User: The target is a bacterial YgiT-type zinc finger domain-containing protein.

Target sequence: MYGYKCEYCEGTVQPRTVKREAFKHRDGFVILEDVTIGVCDNCGNRYYSAEILHAVHAIATGAKSPERTEQIPVAHA

Starting binder: GVKIEITKTDDGILVKVTFPVDEKTKNYDVNVKDKDDGQPLLVELKNGKVTIEVLFPKSAKKIRLVIIYKKKGKIERIRINQ

Structure prediction before any mutation:
């Protein structure tokens, strides 16, 4: 569901398919690839559907296996 | 129908929103961001209701959560500001 007015500006929330979107979940991250999300065409605020959030939660909790995992560098600045 | 619970926990400020839906989970979108402070921890459909849990940092001064969903063909919004 898209095409509604942005909560923060006069823009419209439009569907956009992005190559990668990272979701924080407690102490980690889940990356979804080739995912369609809502993006305001003026301010860029992101809006996530229930389906996307269900998928992120299922992967983050181990209810669904990821397709692959990747090493992410972590350091102090 | 809408139930909002805000609880201070050791991990942060937990906001739990429960609201009825006429259709499955595909009838709503969620904006959880005010400067990337909130993290969705749970989205659950049970007994015709959606429950969303979002965790905000303990230091958060302002909490803003917007749930956008469709009810009887109209866009509805649940706005939580604290």
């Amino acid at each position: 569901m898209y095409g509604y007015k942005c909560e923060y500006c006069e823009g419209t929330v439009q569907p956009r398919t992005v190559k990668r979107e990272a979701f924080k979940h407690r102490d980690g991250f889940v990356i979804l690839e080739d995912v369609t999300i809502g993006v305001c065409d003026n301010c860029g605020n992101r809006y996530y559907s229930a389906e996307i959030l269900h998928a992120v939660h299922a992967i983050a909790t181990g209810a669904k296996s990821p397709e692959r995992t990747e090493q992410i560098p972590v350091a102090h600045a | 129908g809408v139930k909002i619970e805000i609880t201070k926990t050791d991990d942060g400020i937990l906001v739990k929103v429960t609201f009825p839906v006429d259709e499955k989970t595909k009838n709503y979108d969620v904006n959880v961001k005010d400067k990337d402070d909130g993290q969705p921890l749970l989205v659950e459909l049970k007994n015709g209701k959606v429950t969303i849990e979002v965790l905000f940092p303990k230091s958060a001064k302002k909490i803003r959560l917007v749930i956008i969903y469709k009810k009887k063909g109209k866009i509805e919004r649940i706005r939580i500001n604290q």

Model: All structures and binding changes described here are computed predictions, not experimental observations.

User: What does I68Q do to the binder?

Model: Predicted affinity falls sharply. Binder I68, on strand 6, rests against target M1, Y4 and Y47, and with glutamine there the binder cannot be placed reliably. This largely nonpolar patch probably needs a hydrophobic partner.

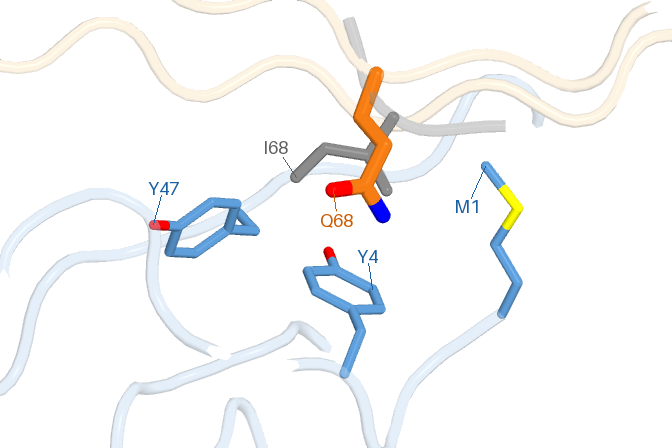
I68Q beside target M1, Y4 and Y47, with the old side chain gray, the new one orange and target residues blue. Dashes in these pictures mark polar contacts in a single prediction; some don't hold up in repeat predictions, and the text doesn't count them.

User: What about D29N?

Model: The predicted effect is neutral, so the starting design stays. This binder loop residue still touches target M1 but loses its contact and hydrogen bond with Y4, while binder K33 gains a contact with target N45. That hydrogen bond appears dispensable.

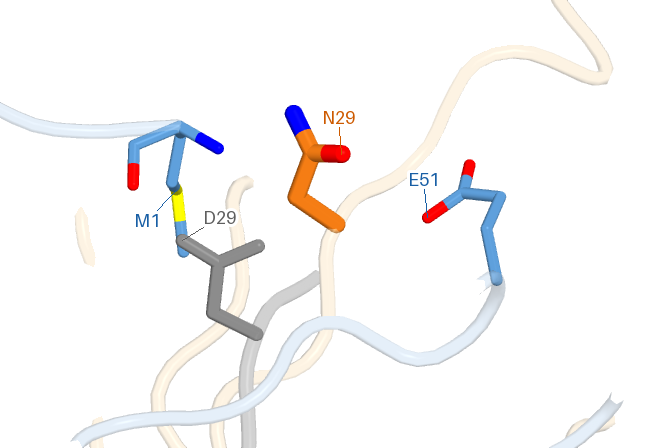
D29N near target M1 and E51, with the old binder overlaid on the new pose.

User: And I68K?

Model: The change is computed to be unfavorable. Lysine keeps target Y4 and forms a salt bridge with E7, but leaves M1 and Y47. Binder R77 also loses its hydrogen bond to the target K5 backbone. The new charge pair apparently cannot replace isoleucine's hydrophobic fit.

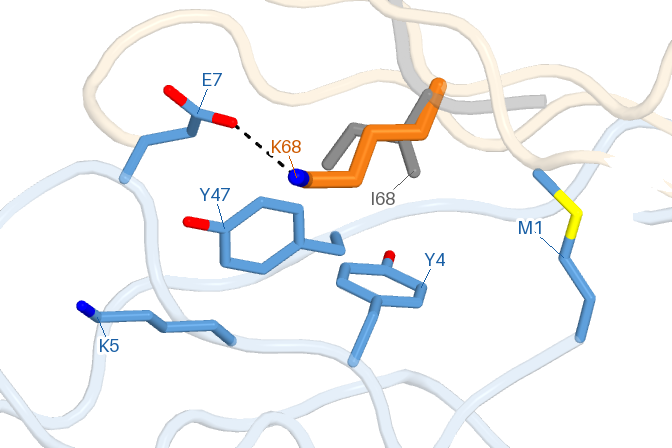
I68K among target M1, Y4, K5, E7 and Y47.

User: How does a candidate with D11E, L42Y and K70L fare?

Model: Predicted affinity is about the same, and the changes are not kept. Binder E11 forms a salt bridge with target R26, and binder Y42 lies against target H57, where the old residues only grazed these partners. Binder L70 touches target M1 as lysine did. The added contacts bring no clear net gain.

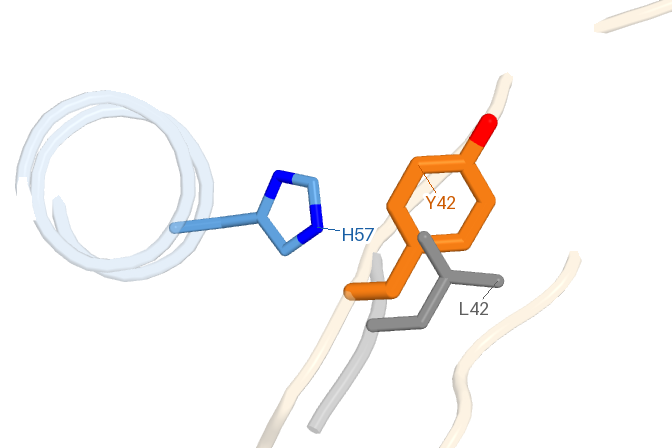
L42Y beside target H57.

User: What happens with D34Q?

Model: The modelled interaction gets stronger, making this the best design so far. Neither residue at this strand 3 position holds a steady target contact, so local contacts do not explain the gain. Elsewhere, binder N27 meets target A50 and E51, and binder Y28 forms a backbone hydrogen bond with target M1, while binder D29 eases away from M1. Removing the charge may indirectly change how the loop settles.

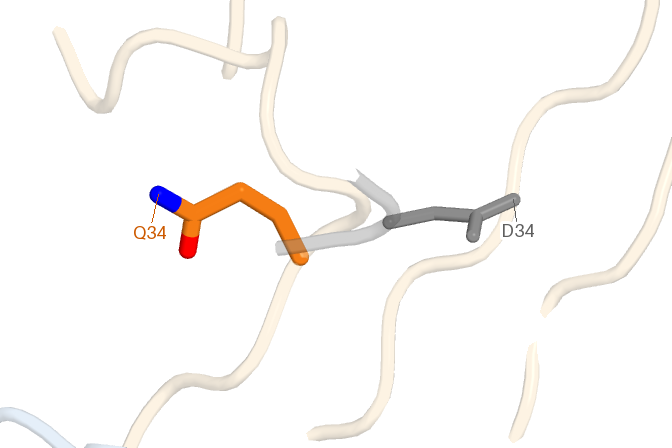
D34Q, with the old binder overlaid on the new pose and no target residue close enough to draw.

User: With Q34 in place, what do Y28I, L42T and R79Y do?

Model: Their predicted effect is negative. Binder Y79 has a hydrogen bond to target E7 in place of a salt bridge, and binder T42 contacts target H57. Binder position 28 switches backbone partner from target M1 to A50, binder V30 switches from target A50 to Y48, and binder N27 loses its contacts. Either the shifted pairing or the lost charge could be responsible.

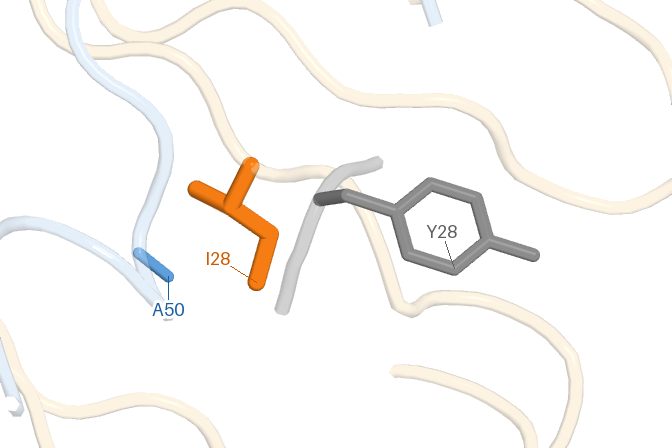
Y28I beside target A50, with the old binder overlaid on the new pose.

User: What about R64I alone?

Model: Predicted affinity falls. Binder R64, on strand 6, makes a salt bridge with target E7 and a hydrogen bond to Y8. Isoleucine still leans on Y8 but can make neither bond, and binder N27 and Y28 lose their contacts too. Arginine's charged tip probably matters here.

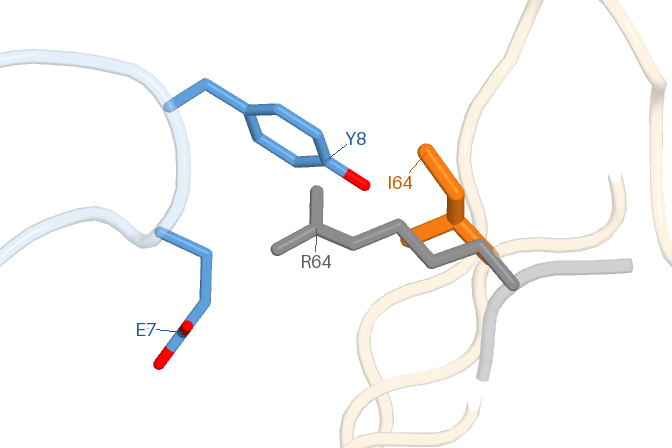
R64I beside target E7 and Y8.

User: And L41F, R64V and I75K together?

Model: The modelled interaction is about as strong, so none is carried forward. Binder F41 contacts target H25, where leucine met R26 and H57. Binder V64 loses the polar bonds to target E7 and Y8, while binder position 75 trades target M1 and Y4 for a salt bridge with E7. That bridge may compensate, but the binder also sits differently, which clouds the comparison.

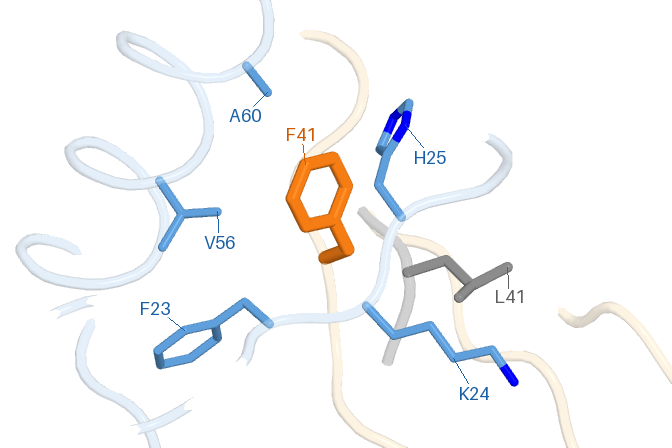
L41F near target F23, K24, H25, V56 and A60, with the old binder overlaid on the new pose.

User: What comes of D29F, Q39L and K70F?

Model: This candidate is computed to be strongly unfavorable. On binder strand 4, L39 cannot make glutamine's hydrogen bond to the target R26 backbone, and it loses target K24. The two phenylalanines meet target M1 much as their predecessors did, and binder N27 and Y28 let go. The missing hydrogen bond may contribute, though no change is isolated.

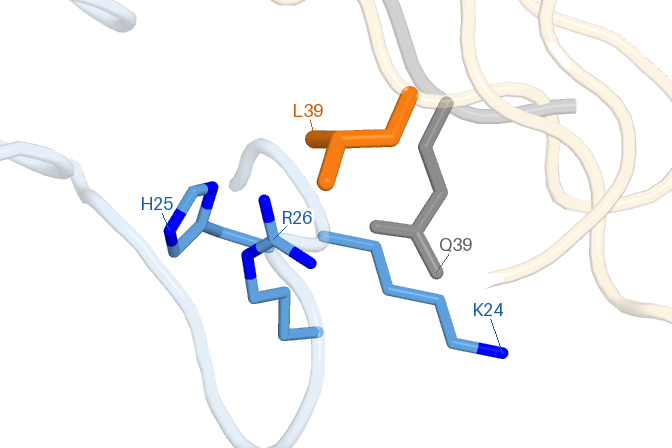
Q39L beside target K24, H25 and R26.

User: How about N31F, V66Y and R77E?

Model: Predicted affinity falls steeply, and no dependable bound arrangement emerges. Beforehand, binder N31 touches target Y4 and S49, binder V66 touches target E7, and binder R77 bonds to target E7 and the K5 backbone. Glutamate at 77 plausibly repels E7, and the two new rings may crowd the interface.

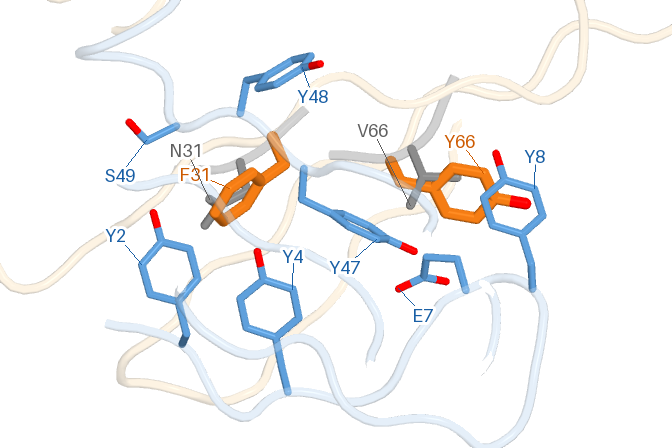
N31F and V66Y near target Y4, E7, Y8, Y47 and S49.

User: What do N27L, Y28K and N31Q do?

Model: Predicted affinity rises, and all three join Q34 in the best design so far. Binder L27 keeps target A50 and E51, reaches H54 and adds a backbone hydrogen bond with E51. Binder K28 lies against the acidic target E51, giving up tyrosine's backbone bond with M1. Binder Q31 keeps target Y4 and S49, adding M1 and a hydrogen bond to Y4. Better loop packing and glutamine's longer reach may both help, but the credit belongs to the set.

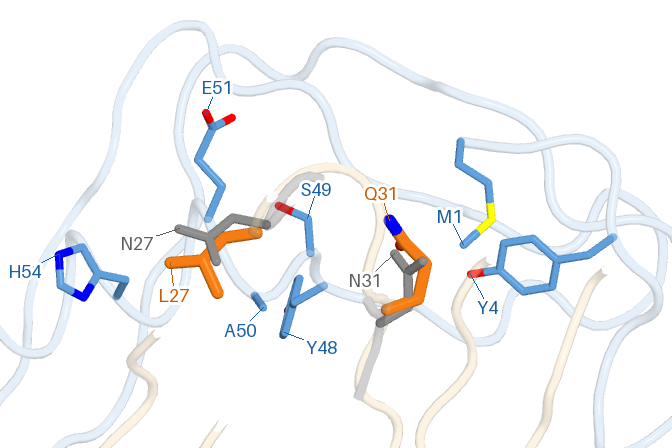
N31Q and N27L among target M1, Y4, S49, A50, E51 and H54.

User: On that design, what does D11E do?

Model: Predicted affinity holds steady, and D11 stays. Either acid in this binder loop forms a salt bridge with target R26, so the extra length seems to offer nothing.

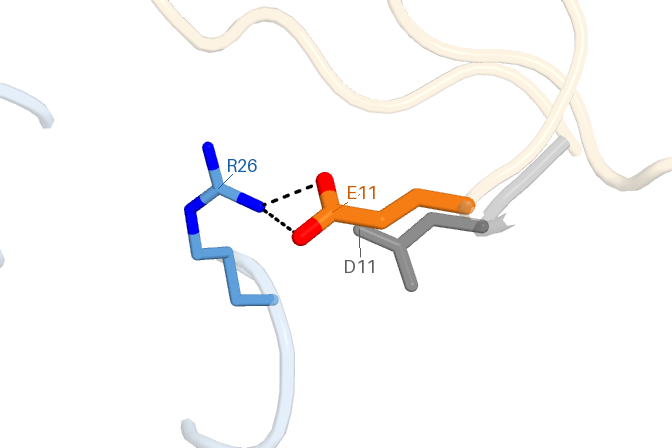
D11E beside target R26.

User: And V30D, V43I and I75T?

Model: The modelled interaction gets much weaker. Binder D30 retains its backbone bond with target A50 but loses valine's packing there. Binder I43 keeps target A50 and H54, yet loses L53 and the backbone hydrogen bond to H54. Binder T75 leaves target M1 and only grazes Y4. All three shed nonpolar contact, and a charge beside A50 may be especially costly.

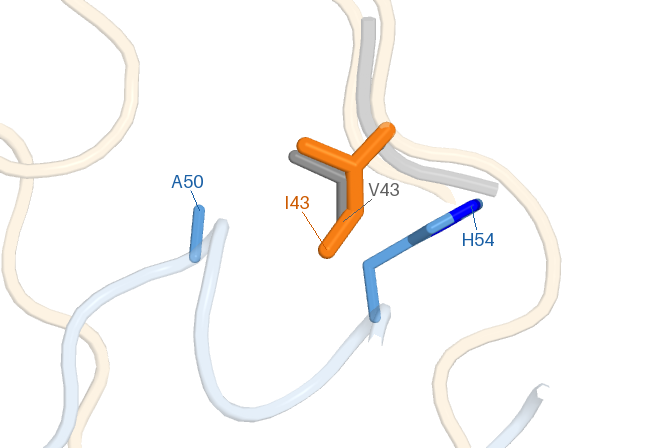
V43I near target A50 and H54, with the old binder overlaid on the new pose.

User: What about D29N, V32H and P40W?

Model: The predicted effect is strongly negative. Binder N29 moves closer to target M1, while binder H32 and W40 keep target L53 and add contacts with Y48 and A50, respectively. However, binder L27 loses target A50 and E51, including the backbone bond. The bulkier residues may displace the loop.

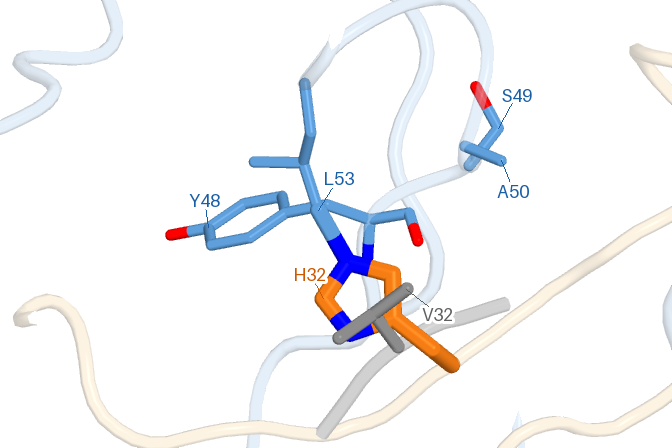
V32H among target Y48, S49, A50 and L53.

User: How does L41Q fare?

Model: It is computed to be neutral and is not kept. This binder strand 4 position loses its contacts with target H25 and R26 but retains its backbone hydrogen bond to H57, while binder Q31 picks up target Y2. Leucine's side chain seems to be optional.

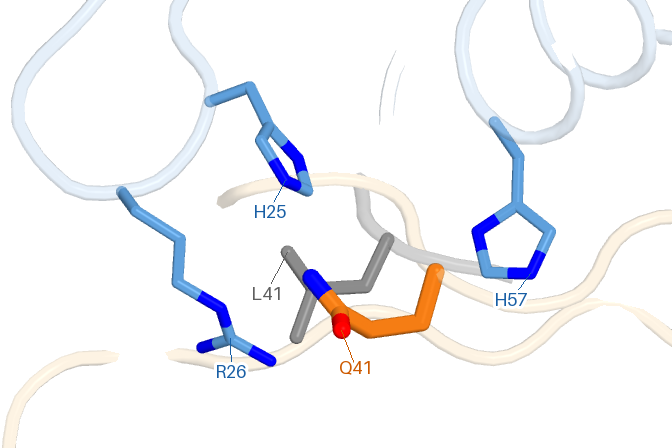
L41Q near target H25, R26 and H57.

User: And L42P, next door?

Model: Predicted affinity hardly moves, so L42 stays. Proline rests against target H57 as leucine does. Binder R64 gains contacts with target Y8, perhaps offsetting packing lost by binder L27 and L41.

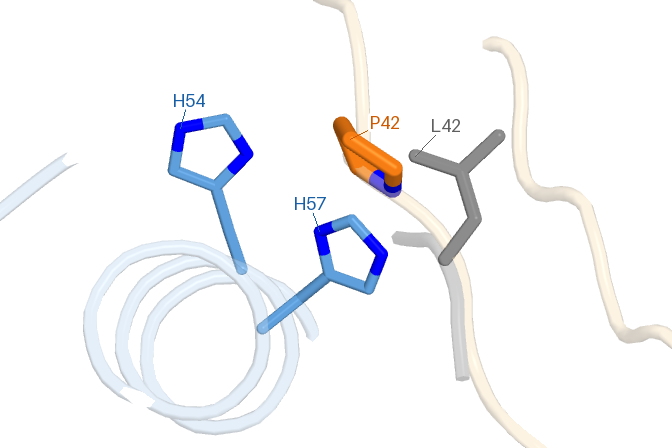
L42P beside target H54 and H57.

User: What does K70Q do?

Model: The modelled interaction is essentially unchanged, and K70 remains. On binder strand 6, lysine lies against target M1, whereas glutamine only brushes it. Neither that contact nor the charge appears important.

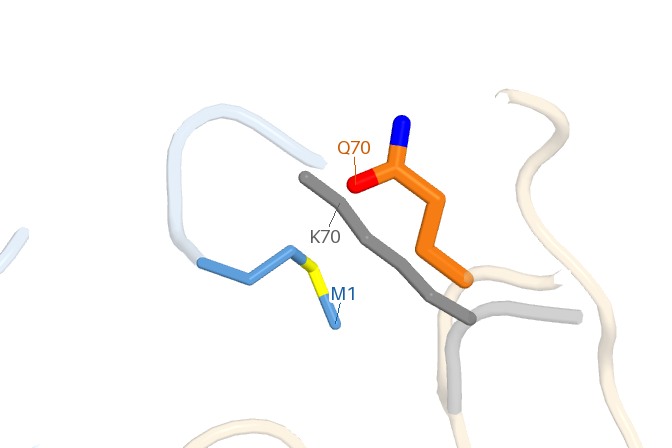
K70Q beside target M1.

User: What happens with Q31N, K33Y and K70F?

Model: The modelled interaction gets weaker. The shorter binder N31 loses target S49 and the hydrogen bond to Y4, bonding to the M1 backbone instead. Binder Y33 still touches target N45 and Y47 and trades Y8 for E7, but lacks lysine's hydrogen bonds to N45 and the R46 backbone. Binder F70 keeps target M1. The lost bonds along strand 3 are a plausible cause.

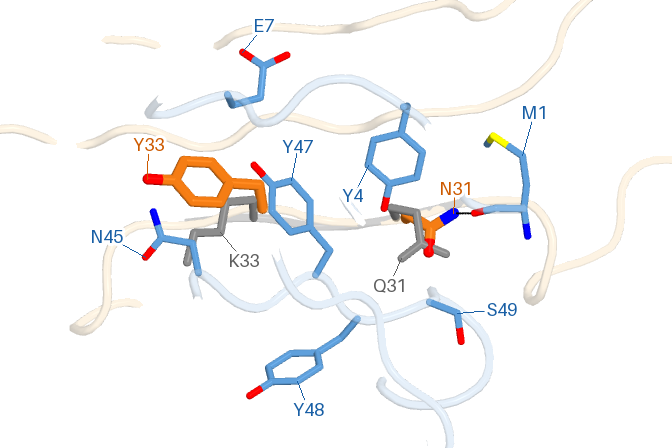
K33Y and Q31N among target M1, Y4, E7, N45, Y47 and S49.

User: And N31 aside, what about L27N, K33L and L41Y on the best design so far?

Model: Predicted affinity falls a long way. Binder N27 loses target H54, and binder Y41 loses target H25 and R26. Binder L33 keeps lysine's neighbors but cannot make its hydrogen bonds. Binder Q31's bond to target Y4 and binder R64's salt bridge with target E7 also disappear. New backbone bonds from binder N27 and Q34 apparently do not make up for these losses.

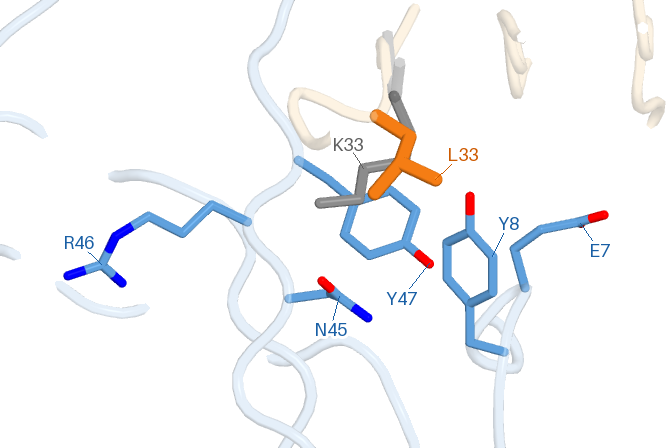
K33L among target E7, Y8, N45, R46 and Y47.

User: Which design is best overall?

Model: It is the one carrying N27L, Y28K, N31Q and D34Q. Its predicted affinity is far above that of the start, and its interface is modelled with confidence.

Final binder: GVKIEITKTDDGILVKVTFPVDEKTKLKDVQVKQKDDGQPLLVELKNGKVTIEVLFPKSAKKIRLVIIYKKKGKIERIRINQ

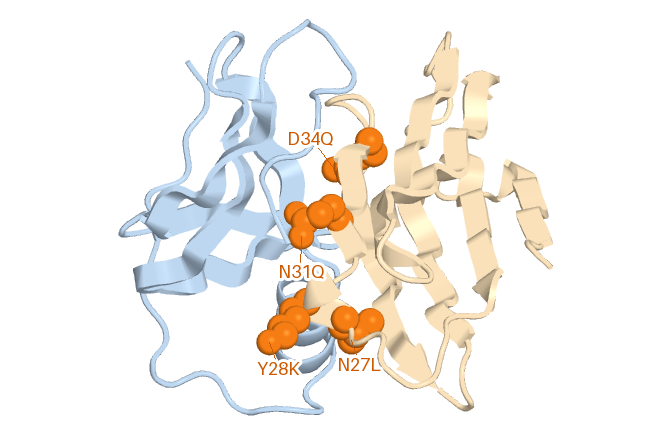
The whole final complex, with the target pale blue, the binder pale orange and side chains that differ from the start as orange spheres.

User: What does this target want from a binder?

Model: The predictions favor a binder strand whose backbone pairs with target A50 and Y48 through binder V30 and V32, with compact nonpolar side chains there and at binder 40 and 43 covering target A50 and L53. They also favor hydrophobic binder I68 against target Y4 and Y47, and positive charge around target E7, supplied by binder R64, R77 and R79.

Binder Q34 is preferred to aspartate, and L27, K28 and Q31 are favored as a group. Hydrogen bond donors at binder 33 and 39 look useful, though that evidence comes from combined changes. Binder 11, 29, 41, 42 and 70 each tolerate the single change tried there.

The predictions argue against polar residues at binder 68 and against removing R64 without another partner for target E7. More tentatively, they disfavor acids at binder 30 or 77, bulky rings at 32 or 40, and extra contacts that come at the expense of the loop around binder L27.